Mutating an antibody Fv against a polymer-forming cytoskeletal protein

The target, a polymer-forming cytoskeletal protein from Paenibacillaceae, or possibly one domain of it: MNTIIINGQRITVSGNNVSIVGNCVMVDGQTVTSGLSGTVHVQFEGDLSSLRTDGNVTVHGNVHGNVDAGGSVTCEQVGQNVDAGGSVACNDVQGNVDAGGSVRCGNIQGNIDAGGSIRHQ

The starting binder, an Fv of heavy-chain and light-chain variable domains: VH: QVQLQQSGAELARPGASVKLSCKATGYTFTYYPIQWVKQRPGQGMEWIGAINPEEGSTRYTQKFKGKATLTADKSSSTAFMQLRSLASEDSAVYYCARLLVRGRRWVIDYWGQGTTLTVSS VL: QAVVTQESALTTSPGETVTLTCRSSTGAITEDNRANWVQEKPDHLFTGLIGGTNKRIPGVPARFSGSLIGDKAALTITGAQTEDEAIYFCALRYDGDWVFGGGTKLTVL

Backbone model:
């Protein structure tokens, strides 16, 4: 069991794969909160395995798998790919970064495709 | 029902500036970059550039750097393109269009109806 | 820099299958070029059809399909209809920029 914080709300969960569909947050397929709007802020005790959202997301932590967002992504380390309809701001990314907007990251091991400016180490 | 509603026809003199608008309805404006495209009568289309409404980041093709300025207003869900130092070559129909980025799928899905700009003395 | 080339005009008949092509001056088109197809009808009515090479936009009739054929991107209309008479543009992505082709005028007789 782990603690996840979604927009300041503390929730006990047993998984680490986050999906945000419409205004609902699911963890490992189980709805844990709803009624969200705007950028969703996620803080998880440990690393997330994956993150998928229709909207904008800020993760206060790492994701060791993929991050897929319809909007913008802010995150720390990402172990696989980042795909965003908006901008991407992350530390290191081990896979590719595809963004509709700008990219500001640390090291990116894969390829970068951005609609805006690119800044990385 | 996604809709991009563009401002009405413009008539301008050489050397003037004009600001065209593109109001988005039916979706979350900040999640999708807005593309701007120029079409002259009887000719193909030229991509001008794009704006990410979330953070205001922009990209321009080299030909339009210094000519076009893209901005967005989140509160009104409206994208703008300002064209400066107008010349007869700027007479065209200008379109805004929405870009969906989801994974490796990059789709220009919805188009505005176009704004006709006529530059004459 | 990059030039995207399309047939200037094609003619087909109702019920026939027609394929429009899109060629890149830089080499073979791949999935990284994110090929898009857009239809222009009279009075500057633009409708997106296909993006990401083969992804049909919701509401677009199933007779429209996208693919890569050899070095080119292709739009195939299976069972063309008179309402498909239009100009079709291909757009390719290069390093964050989009480049449009000159458009193909499709006549359906």
């Amino acid at each position: 069991m782990n603690t996840i914080i979604i927009n300041g709300q503390r929730i006990t969960v047993s998984g680490n794969n986050v999906s945000i569909v419409g205004n609902c947050v699911m963890v490992d397929g189980q709805t844990v909160t709803s009624g969200l709007s705007g950028t969703v802020h996620v803080q998880f005790e440990g690393d997330l395995s994956s993150l998928r959202t229709d909207g904008n997301v800020t993760v206060h932590g790492n994701v060791h798998g993929n991050v897929d967002a319809g909007g913008s992504v802010t995150c720390e380390q990402v172990g696989q790919n980042v795909d965003a309809g908006g901008s991407v701001a992350c530390n290191d990314v081990q896979g590719n970064v595809d963004a509709g907007g700008s990219v500001r990251c640390g090291n990116i091991q894969g390829n970068i495709d951005a609609g805006g400016s690119i800044r990385h180490q | 029902q996604v809709q991009l509603q563009q401002s009405g026809a413009e008539l301008a003199r050489p050397g003037a500036s004009v600001k065209l608008s593109c109001k988005a309805t039916g979706y979350t404006f900040t999640y999708y970059p807005i593309q701007w495209v120029k079409q002259r009568p009887g000719q193909g289309m030229e991509w001008i550039g794009a704006i990410n409404p979330e953070e205001g980041s922009t990209r321009y093709t080299q030909k339009f750097k210094g000519k076009a300025t893209l901005t967005a207003d989140k509160s009104s869900s409206t994208a703008f393109m300002q064209l400066r130092s107008l010349a007869s070559e700027d007479s065209a129909v200008y379109y805004c269009a929405r870009l969906l980025v989801r994974g490796r799928r990059w789709v220009i899905d919805y188009w505005g109806q176009g704004t006709t700009l006529t530059v004459s003395s | 820099q990059a030039v995207v080339t399309q047939e200037s005009a094609l003619t087909t008949s109702p019920g026939e299958t027609v394929t429009l092509t899109c060629r890149s001056s830089t080499g073979a088109i791949t999935e990284d070029n994110r090929a898009n197809w857009v239809q222009e009808k009279p009075d500057h009515l633009f409708t997106g059809l296909i993006g990401g090479t083969n992804k049909r936009i919701p509401g677009v009739p199933a007779r429209f399909s996208g693919s890569l054929i050899g070095d080119k991107a292709a739009l195939t209309i299976t069972g063309a209809q008179t309402e498909d008479e239009a100009i079709y543009f291909c757009a390719l992505r290069y390093d964050g920029d989009w480049v449009f082709g000159g458009g193909t005028k499709l006549t359906v007789l």

The site was a patch of short β-strands and glycine-rich loops, crossed by a series of aspartates: target Asp54, Asp68, Asp83, Asp98 and Asp113. In the starting complex, heavy-chain Arg102 formed a salt bridge with target Asp54, while light-chain Arg34 and Arg93 paired with target Asp98 and Asp113, respectively. Heavy-chain Val101 and Trp106 lay on the small residues beside the aspartates, and the first two heavy-chain CDR loops covered the adjoining glycines, asparagine and serines. Residues are numbered sequentially along each chain, not by an antibody scheme.

All structures and effects on binding described here came from prediction, so they are presumably sensible estimates, but none was measured. Each step mutated the template, meaning the best design up to that point, and was judged against it.

Step 1. The light-chain Arg93Leu change seemed to hurt predicted binding. Arg93, in CDR-L3, had formed a salt bridge with target Asp113, and with leucine there the complex could no longer be modelled reliably. Leucine offers a carboxylate neither charge nor hydrogen bonds, so the lost ion pair was the likely cause. The starting design remained the template.

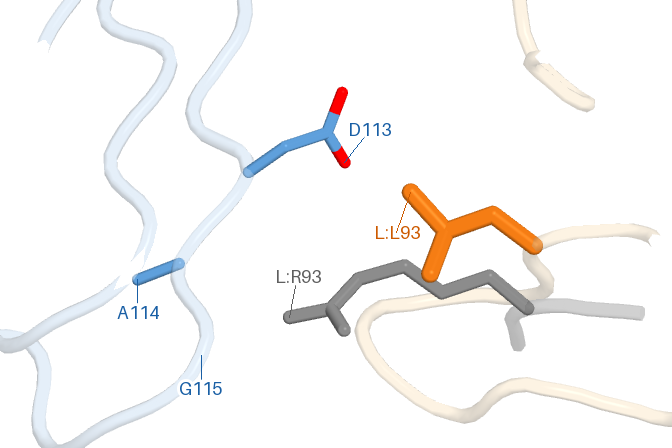
Light-chain Arg93Leu near target Asp113, Ala114 and Gly115, with the old side chain in gray, the new one in orange and target residues in blue. Throughout, dashed lines are the polar contacts of just the one model drawn; only those that persist from model to model count as bonds in the text.

Step 2. Our calculations indicated that heavy-chain Gly103Arg strongly favored complex formation. The glycine, in CDR-H3, had only grazed target Asp68 and Asp83. The arginine lay against Asp68 and formed a salt bridge with it, a gain that apparently outweighed the nearby positive charge of target Arg52. Elsewhere, heavy-chain Glu54 gained a hydrogen bond to target Ser72, heavy-chain Glu55 gained one to the backbone of target Ser102, and heavy-chain Arg102 settled against target Ala69. This variant became the template.

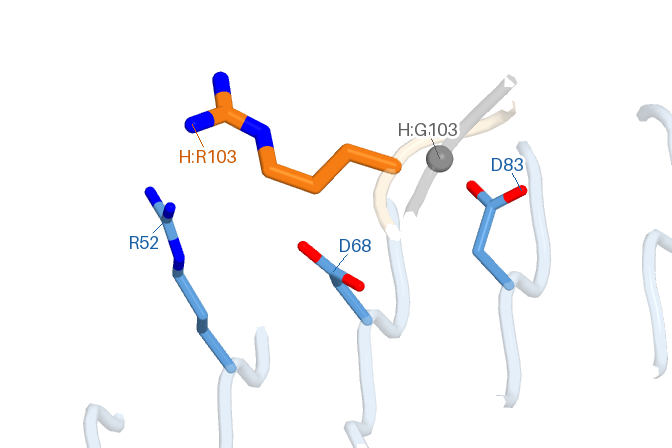
Heavy-chain Gly103Arg with target Arg52, Asp68 and Asp83.

Step 3. Once heavy-chain Arg102Val was introduced, the Fv became a much weaker binder in the prediction. This CDR-H3 arginine had formed salt bridges with target Asp54 and Asp68, hydrogen-bonded to the backbone of Thr53 and rested on Ala69 and Gly70. Valine, short and uncharged, kept no lasting contact, and heavy-chain Trp106 also lost its hydrogen bond to target Asp98. The arginine's reach and charge were evidently worth far more than any relief from repulsion by target Arg52. The mutation was dropped.

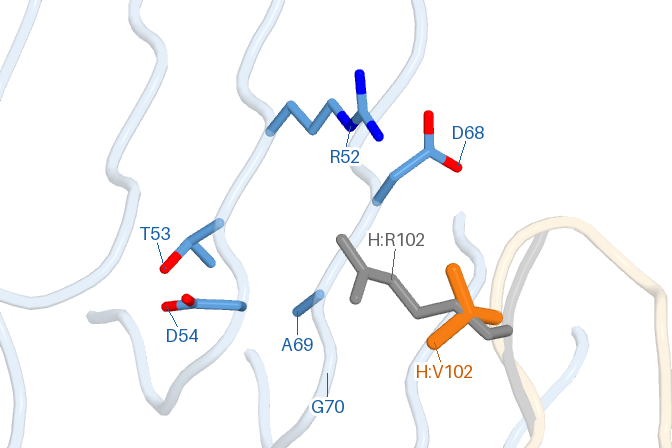
Heavy-chain Arg102Val with target Arg52, Thr53, Asp54, Asp68, Ala69 and Gly70.

Step 4. In the heavy-chain Tyr31Glu + Glu55Thr variant, the predicted interaction was greatly weakened. Tyr31, in CDR-H1, had covered target Gly55, Asn56 and Gly71, and Glu55, in CDR-H2, had hydrogen-bonded to target Ser102. The variant gave no trustworthy binding geometry. Glutamate at 31 exchanged a flat ring for a negative charge near an acidic surface, while threonine at 55 may have been too short to reach the serine. Either could have been responsible, and neither was kept.

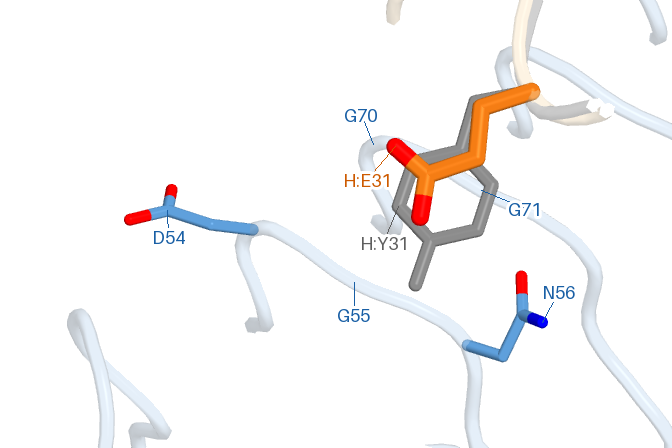
Heavy-chain Tyr31Glu, with the variant laid onto the earlier design's pose, near target Asp54, Gly55, Asn56, Gly70 and Gly71.

Step 5. The heavy-chain Glu54Arg change appeared to hurt modelled binding. The CDR-H2 glutamate had accepted a hydrogen bond from target Ser72. Arginine still touched that serine and both contacted and hydrogen-bonded to target Asn56, but heavy-chain Glu55 lost its bond to the backbone of target Ser102. The contacts explained the loss only in part, although this arginine notably found no aspartate to pair with. The template kept Glu54.

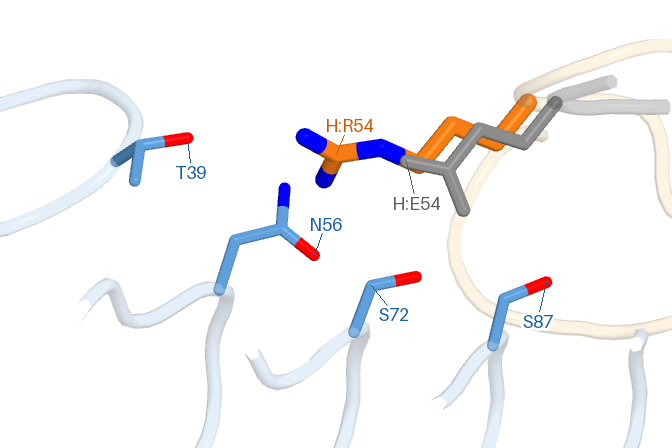
Heavy-chain Glu54Arg with target Thr39, Asn56, Ser72 and Ser87.

Step 6. According to our calculations, heavy-chain Asn52Leu favored complex formation. The asparagine, in CDR-H2, had rested on target Gly101 without hydrogen-bonding to the target. Leucine kept that contact and extended it to target Gly86 and Ser87. Glycine-rich loops leave their backbone exposed, and a nonpolar side chain can probably cover it at a lower cost in shed water than an amide can. Leu52 joined Arg103 in the template.

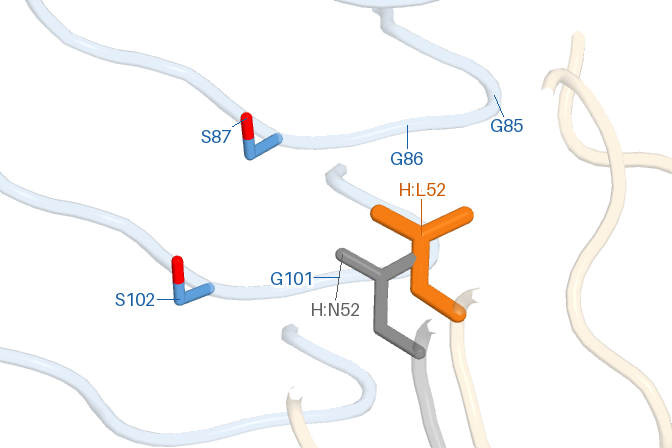
Heavy-chain Asn52Leu with target Gly85, Gly86, Ser87, Gly101 and Ser102.

Step 7. With heavy-chain Glu54Val + Arg104Pro, the Fv was predicted to bind far more weakly. Glu54 had hydrogen-bonded to target Asn56 and Ser72. Arg104, in CDR-H3, had formed a salt bridge with target Asp98 and a hydrogen bond from its own backbone to target Asp83. Neither replacement stayed in contact, which made chemical sense: valine has no polar group, and proline lacks both the charge and a backbone NH. Heavy-chain Tyr31 and Pro33 also lost contacts, while heavy-chain Val101 and Arg102 gained some. The damage could not be divided between the mutations, and both were discarded.

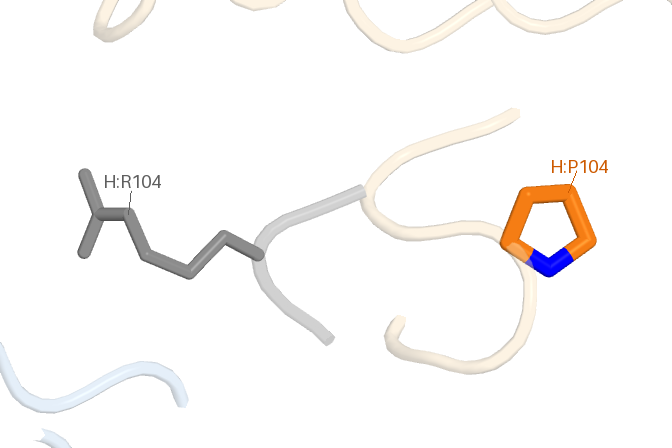
Heavy-chain Arg104Pro, with the old binder laid onto the new pose and no target residue near enough to draw.

Step 8. In the heavy-chain Trp106Arg variant, the computed interaction was weakened. The CDR-H3 tryptophan had spread across target Asp98, Ala99, Asp113 and Ala114 while hydrogen-bonding to Asp98. Arginine formed a salt bridge with Asp113 and hydrogen bonds to the backbone of Ala99 and Asp113, and heavy-chain Val101 came to touch target Asp98, but the broad coverage was gone. A rigid, flat ring apparently suited this spot better than another charge, perhaps because light-chain arginines already served these aspartates. Trp106 stayed.

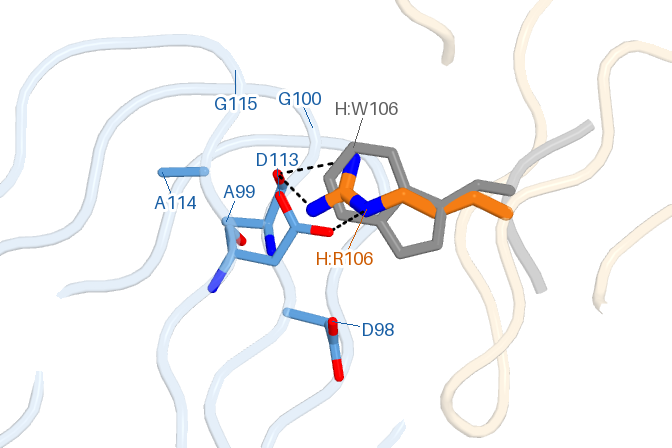
Heavy-chain Trp106Arg with target Asp98, Ala99, Asp113 and Ala114.

Step 9. The combination of heavy-chain Val101Trp + light-chain Asp32Glu seemed to hurt predicted binding badly. Val101, in CDR-H3, had sat on target Ala84, while Asp32, in CDR-L1, had only brushed target Asn111. The variant could not be placed on the target with any certainty. A tryptophan may have been too large for the space the valine occupied, but the longer light-chain acid was never tested alone and could not be cleared. The template was unchanged.

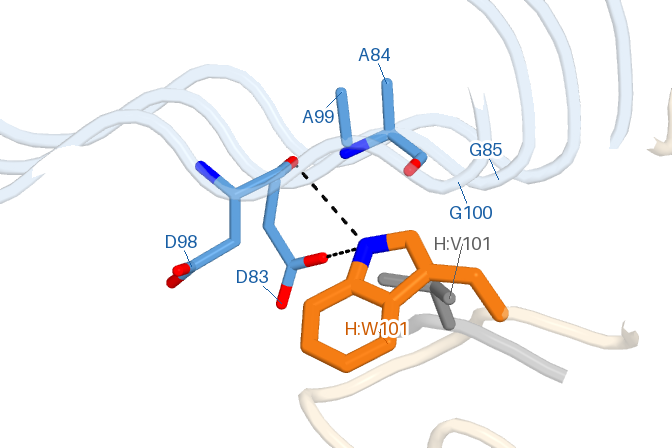
Heavy-chain Val101Trp with target Asp83, Ala84, Gly85, Asp98, Ala99 and Gly100.

Step 10. Our calculations indicated that heavy-chain Phe29Tyr + Pro33Leu favored binding. Both positions lie in CDR-H1. Phe29 had made no persistent contact and tyrosine only skimmed target Asp54, while Leu33 rested on target Gly100 as the proline had. The clearer change was in heavy-chain Tyr31, which left target Gly55, gained a hydrogen bond to Asn56 and spread onto Gly85 and Gly86. Meanwhile, heavy-chain Leu52 lost target Gly101 and heavy-chain Glu54 lost its bond to target Asn56. The benefit may have come from reseating the loop, though neither mutation could take sole credit. Both entered the template.

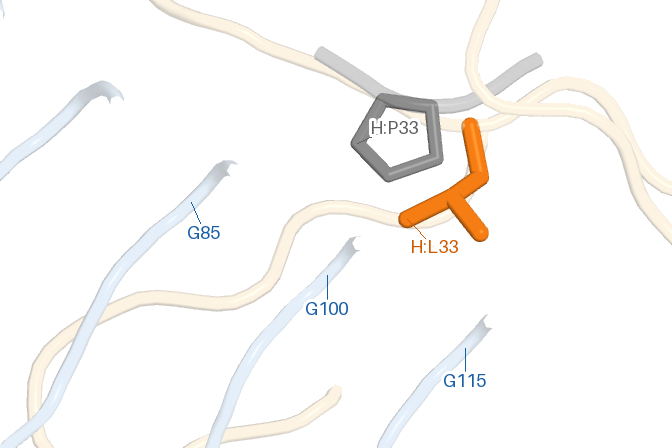
Heavy-chain Pro33Leu with target Gly85, Gly100 and Gly115.

Step 11. Once heavy-chain Thr58Ile was introduced, the Fv was predicted to bind about as tightly as before. The CDR-H2 threonine had been at the fringe of target Gly115 and Gly116, and isoleucine just reached Gly115. With so little contact, swapping a hydroxyl for more hydrocarbon presumably mattered little. It was not carried forward.

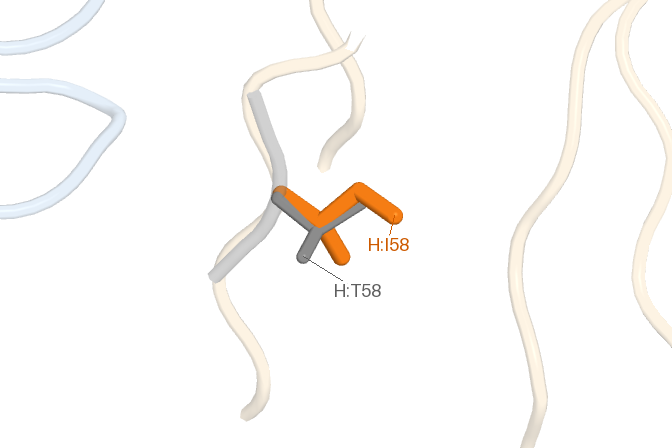
Heavy-chain Thr58Ile, with no target residue close enough to draw.

Step 12. In the light-chain Asp97Asn variant, the modelled interaction was preserved. Neither residue at this CDR-L3 position engaged the target consistently, so removing a negative charge away from the contact surface brought no evident benefit. The template kept the aspartate.

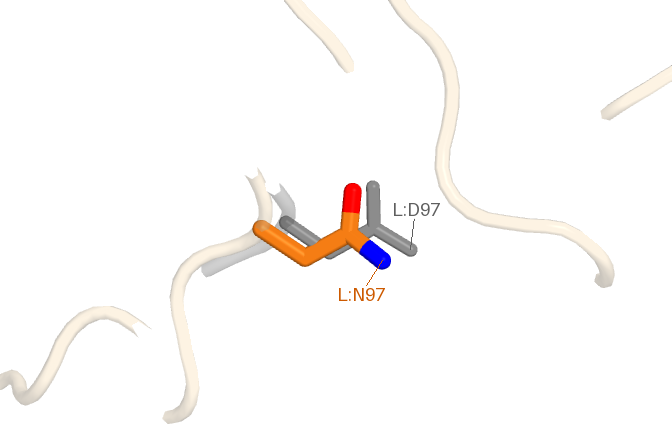
Light-chain Asp97Asn, with no target residue within drawing range.

Step 13. The heavy-chain Leu33Gly change seemed to weaken predicted binding. Glycine gave up the leucine's contact with target Gly100. Heavy-chain Tyr31 slid back to target Gly55, losing Gly85, Gly86 and its hydrogen bond to Asn56. Heavy-chain Leu52 regained target Gly101 and heavy-chain Glu54 bonded to target Ser72, but these did not compensate. Since heavy-chain Tyr29 was still present, the side chain at 33 probably helped position Tyr31 as well as touching the target. Leu33 was retained.

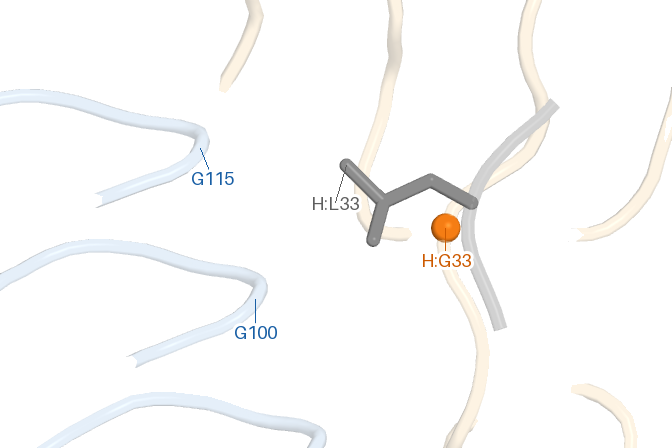
Heavy-chain Leu33Gly with target Gly100 and Gly115.

Step 14. Our calculations indicated that heavy-chain Arg105Glu was roughly neutral toward complex formation. Unlike the arginines just before it in CDR-H3, Arg105 had no stable partner on the target, and the glutamate found none either. That even a charge reversal was tolerated suggested that placement mattered more than the loop's net charge. The template stayed as it was.

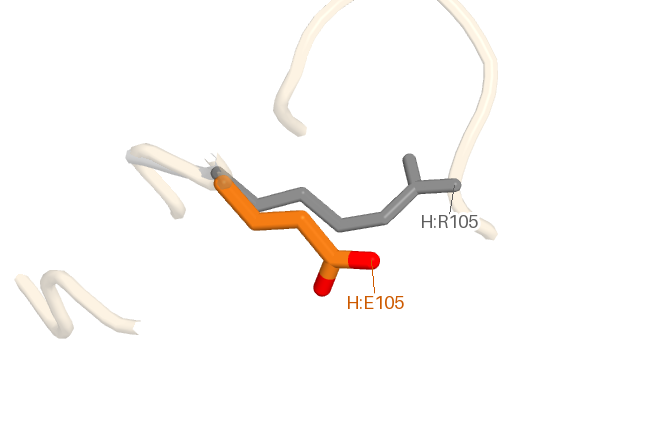
Heavy-chain Arg105Glu, with no target residue near enough to show.

Step 15. With heavy-chain Thr58Ile + Arg105Glu together, the Fv was neither a tighter nor a weaker binder by our estimate. Ile58 skirted target Gly115 and Gly116 as the threonine had, and position 105 remained out of contact. Heavy-chain Leu52 lost its contact with target Gly86 at no apparent cost. The pair behaved like the single mutations and was not adopted.

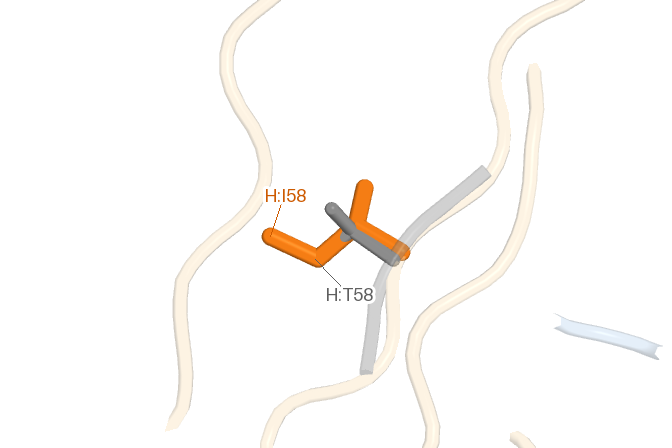
Heavy-chain Thr58Ile in the double variant, with no target residue close enough to draw.

Step 16. In the heavy-chain Pro53Met variant, the predicted interaction was essentially unchanged. Neither proline nor methionine at this CDR-H2 position held a contact with the target. Neighboring Leu52 picked up target Gly100, but with no clear benefit, and the proline stayed.

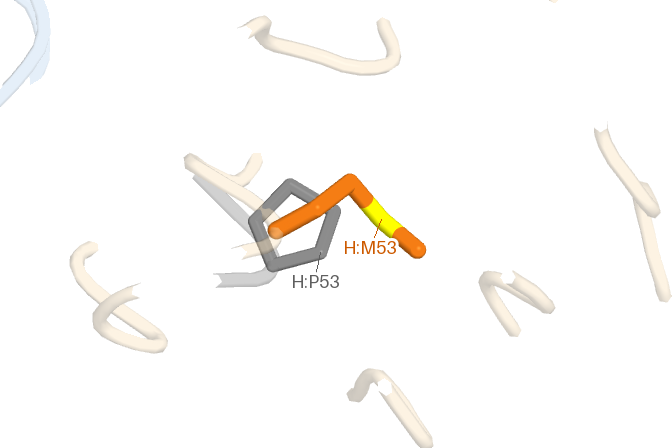
Heavy-chain Pro53Met, with no target residue in drawing range.

The best design was the one from step 10, carrying heavy-chain Phe29Tyr + Pro33Leu + Asn52Leu + Gly103Arg and the original light chain. It was predicted to bind far better than the start, with a confidently modelled interface.

Its sequence: VH: QVQLQQSGAELARPGASVKLSCKATGYTYTYYLIQWVKQRPGQGMEWIGAILPEEGSTRYTQKFKGKATLTADKSSSTAFMQLRSLASEDSAVYYCARLLVRRRRWVIDYWGQGTTLTVSS VL: QAVVTQESALTTSPGETVTLTCRSSTGAITEDNRANWVQEKPDHLFTGLIGGTNKRIPGVPARFSGSLIGDKAALTITGAQTEDEAIYFCALRYDGDWVFGGGTKLTVL

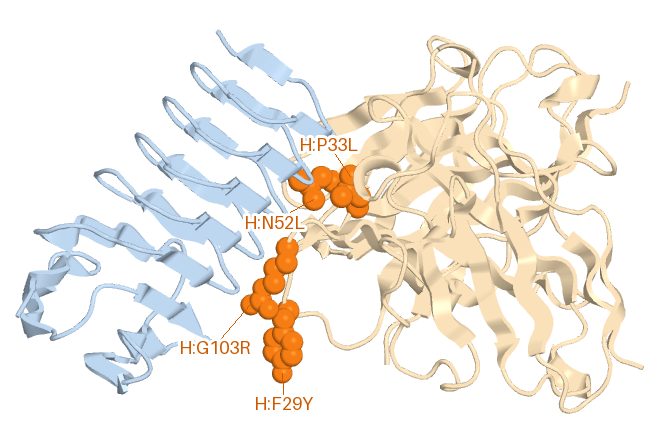
The whole final complex, with the target in pale blue, the binder in pale orange and the side chains that differ from the start as orange spheres.

Above all, the predictions favored arginines placed to meet the target's aspartates: heavy-chain Arg102 at Asp54 and Asp68, heavy-chain Arg103 at Asp68, and light-chain Arg93 at Asp113. Light-chain Arg34 also paired with target Asp98 and Asp113, though it was never mutated. Over the alanines and glycines, the predictions favored rings and nonpolar side chains, with tryptophan at heavy-chain 106 and leucine at heavy-chain 52 and 33, the latter introduced alongside Tyr29. Beside target Asn56 and Ser72, they preferred glutamate to arginine at heavy-chain 54. Heavy-chain Tyr31, Glu55, Val101 and Arg104 also looked worth keeping, although they were changed only in double mutants.

The predictions disfavored replacing a salt-bridging arginine with a nonpolar residue, stripping the side chain from heavy-chain 33, and adding arginine at the expense of an aromatic surface or a well-placed hydrogen-bond acceptor. The substitutions tried at heavy-chain 53, 58 and 105 and light-chain 97, all at or beyond the rim of the interface, made little predicted difference.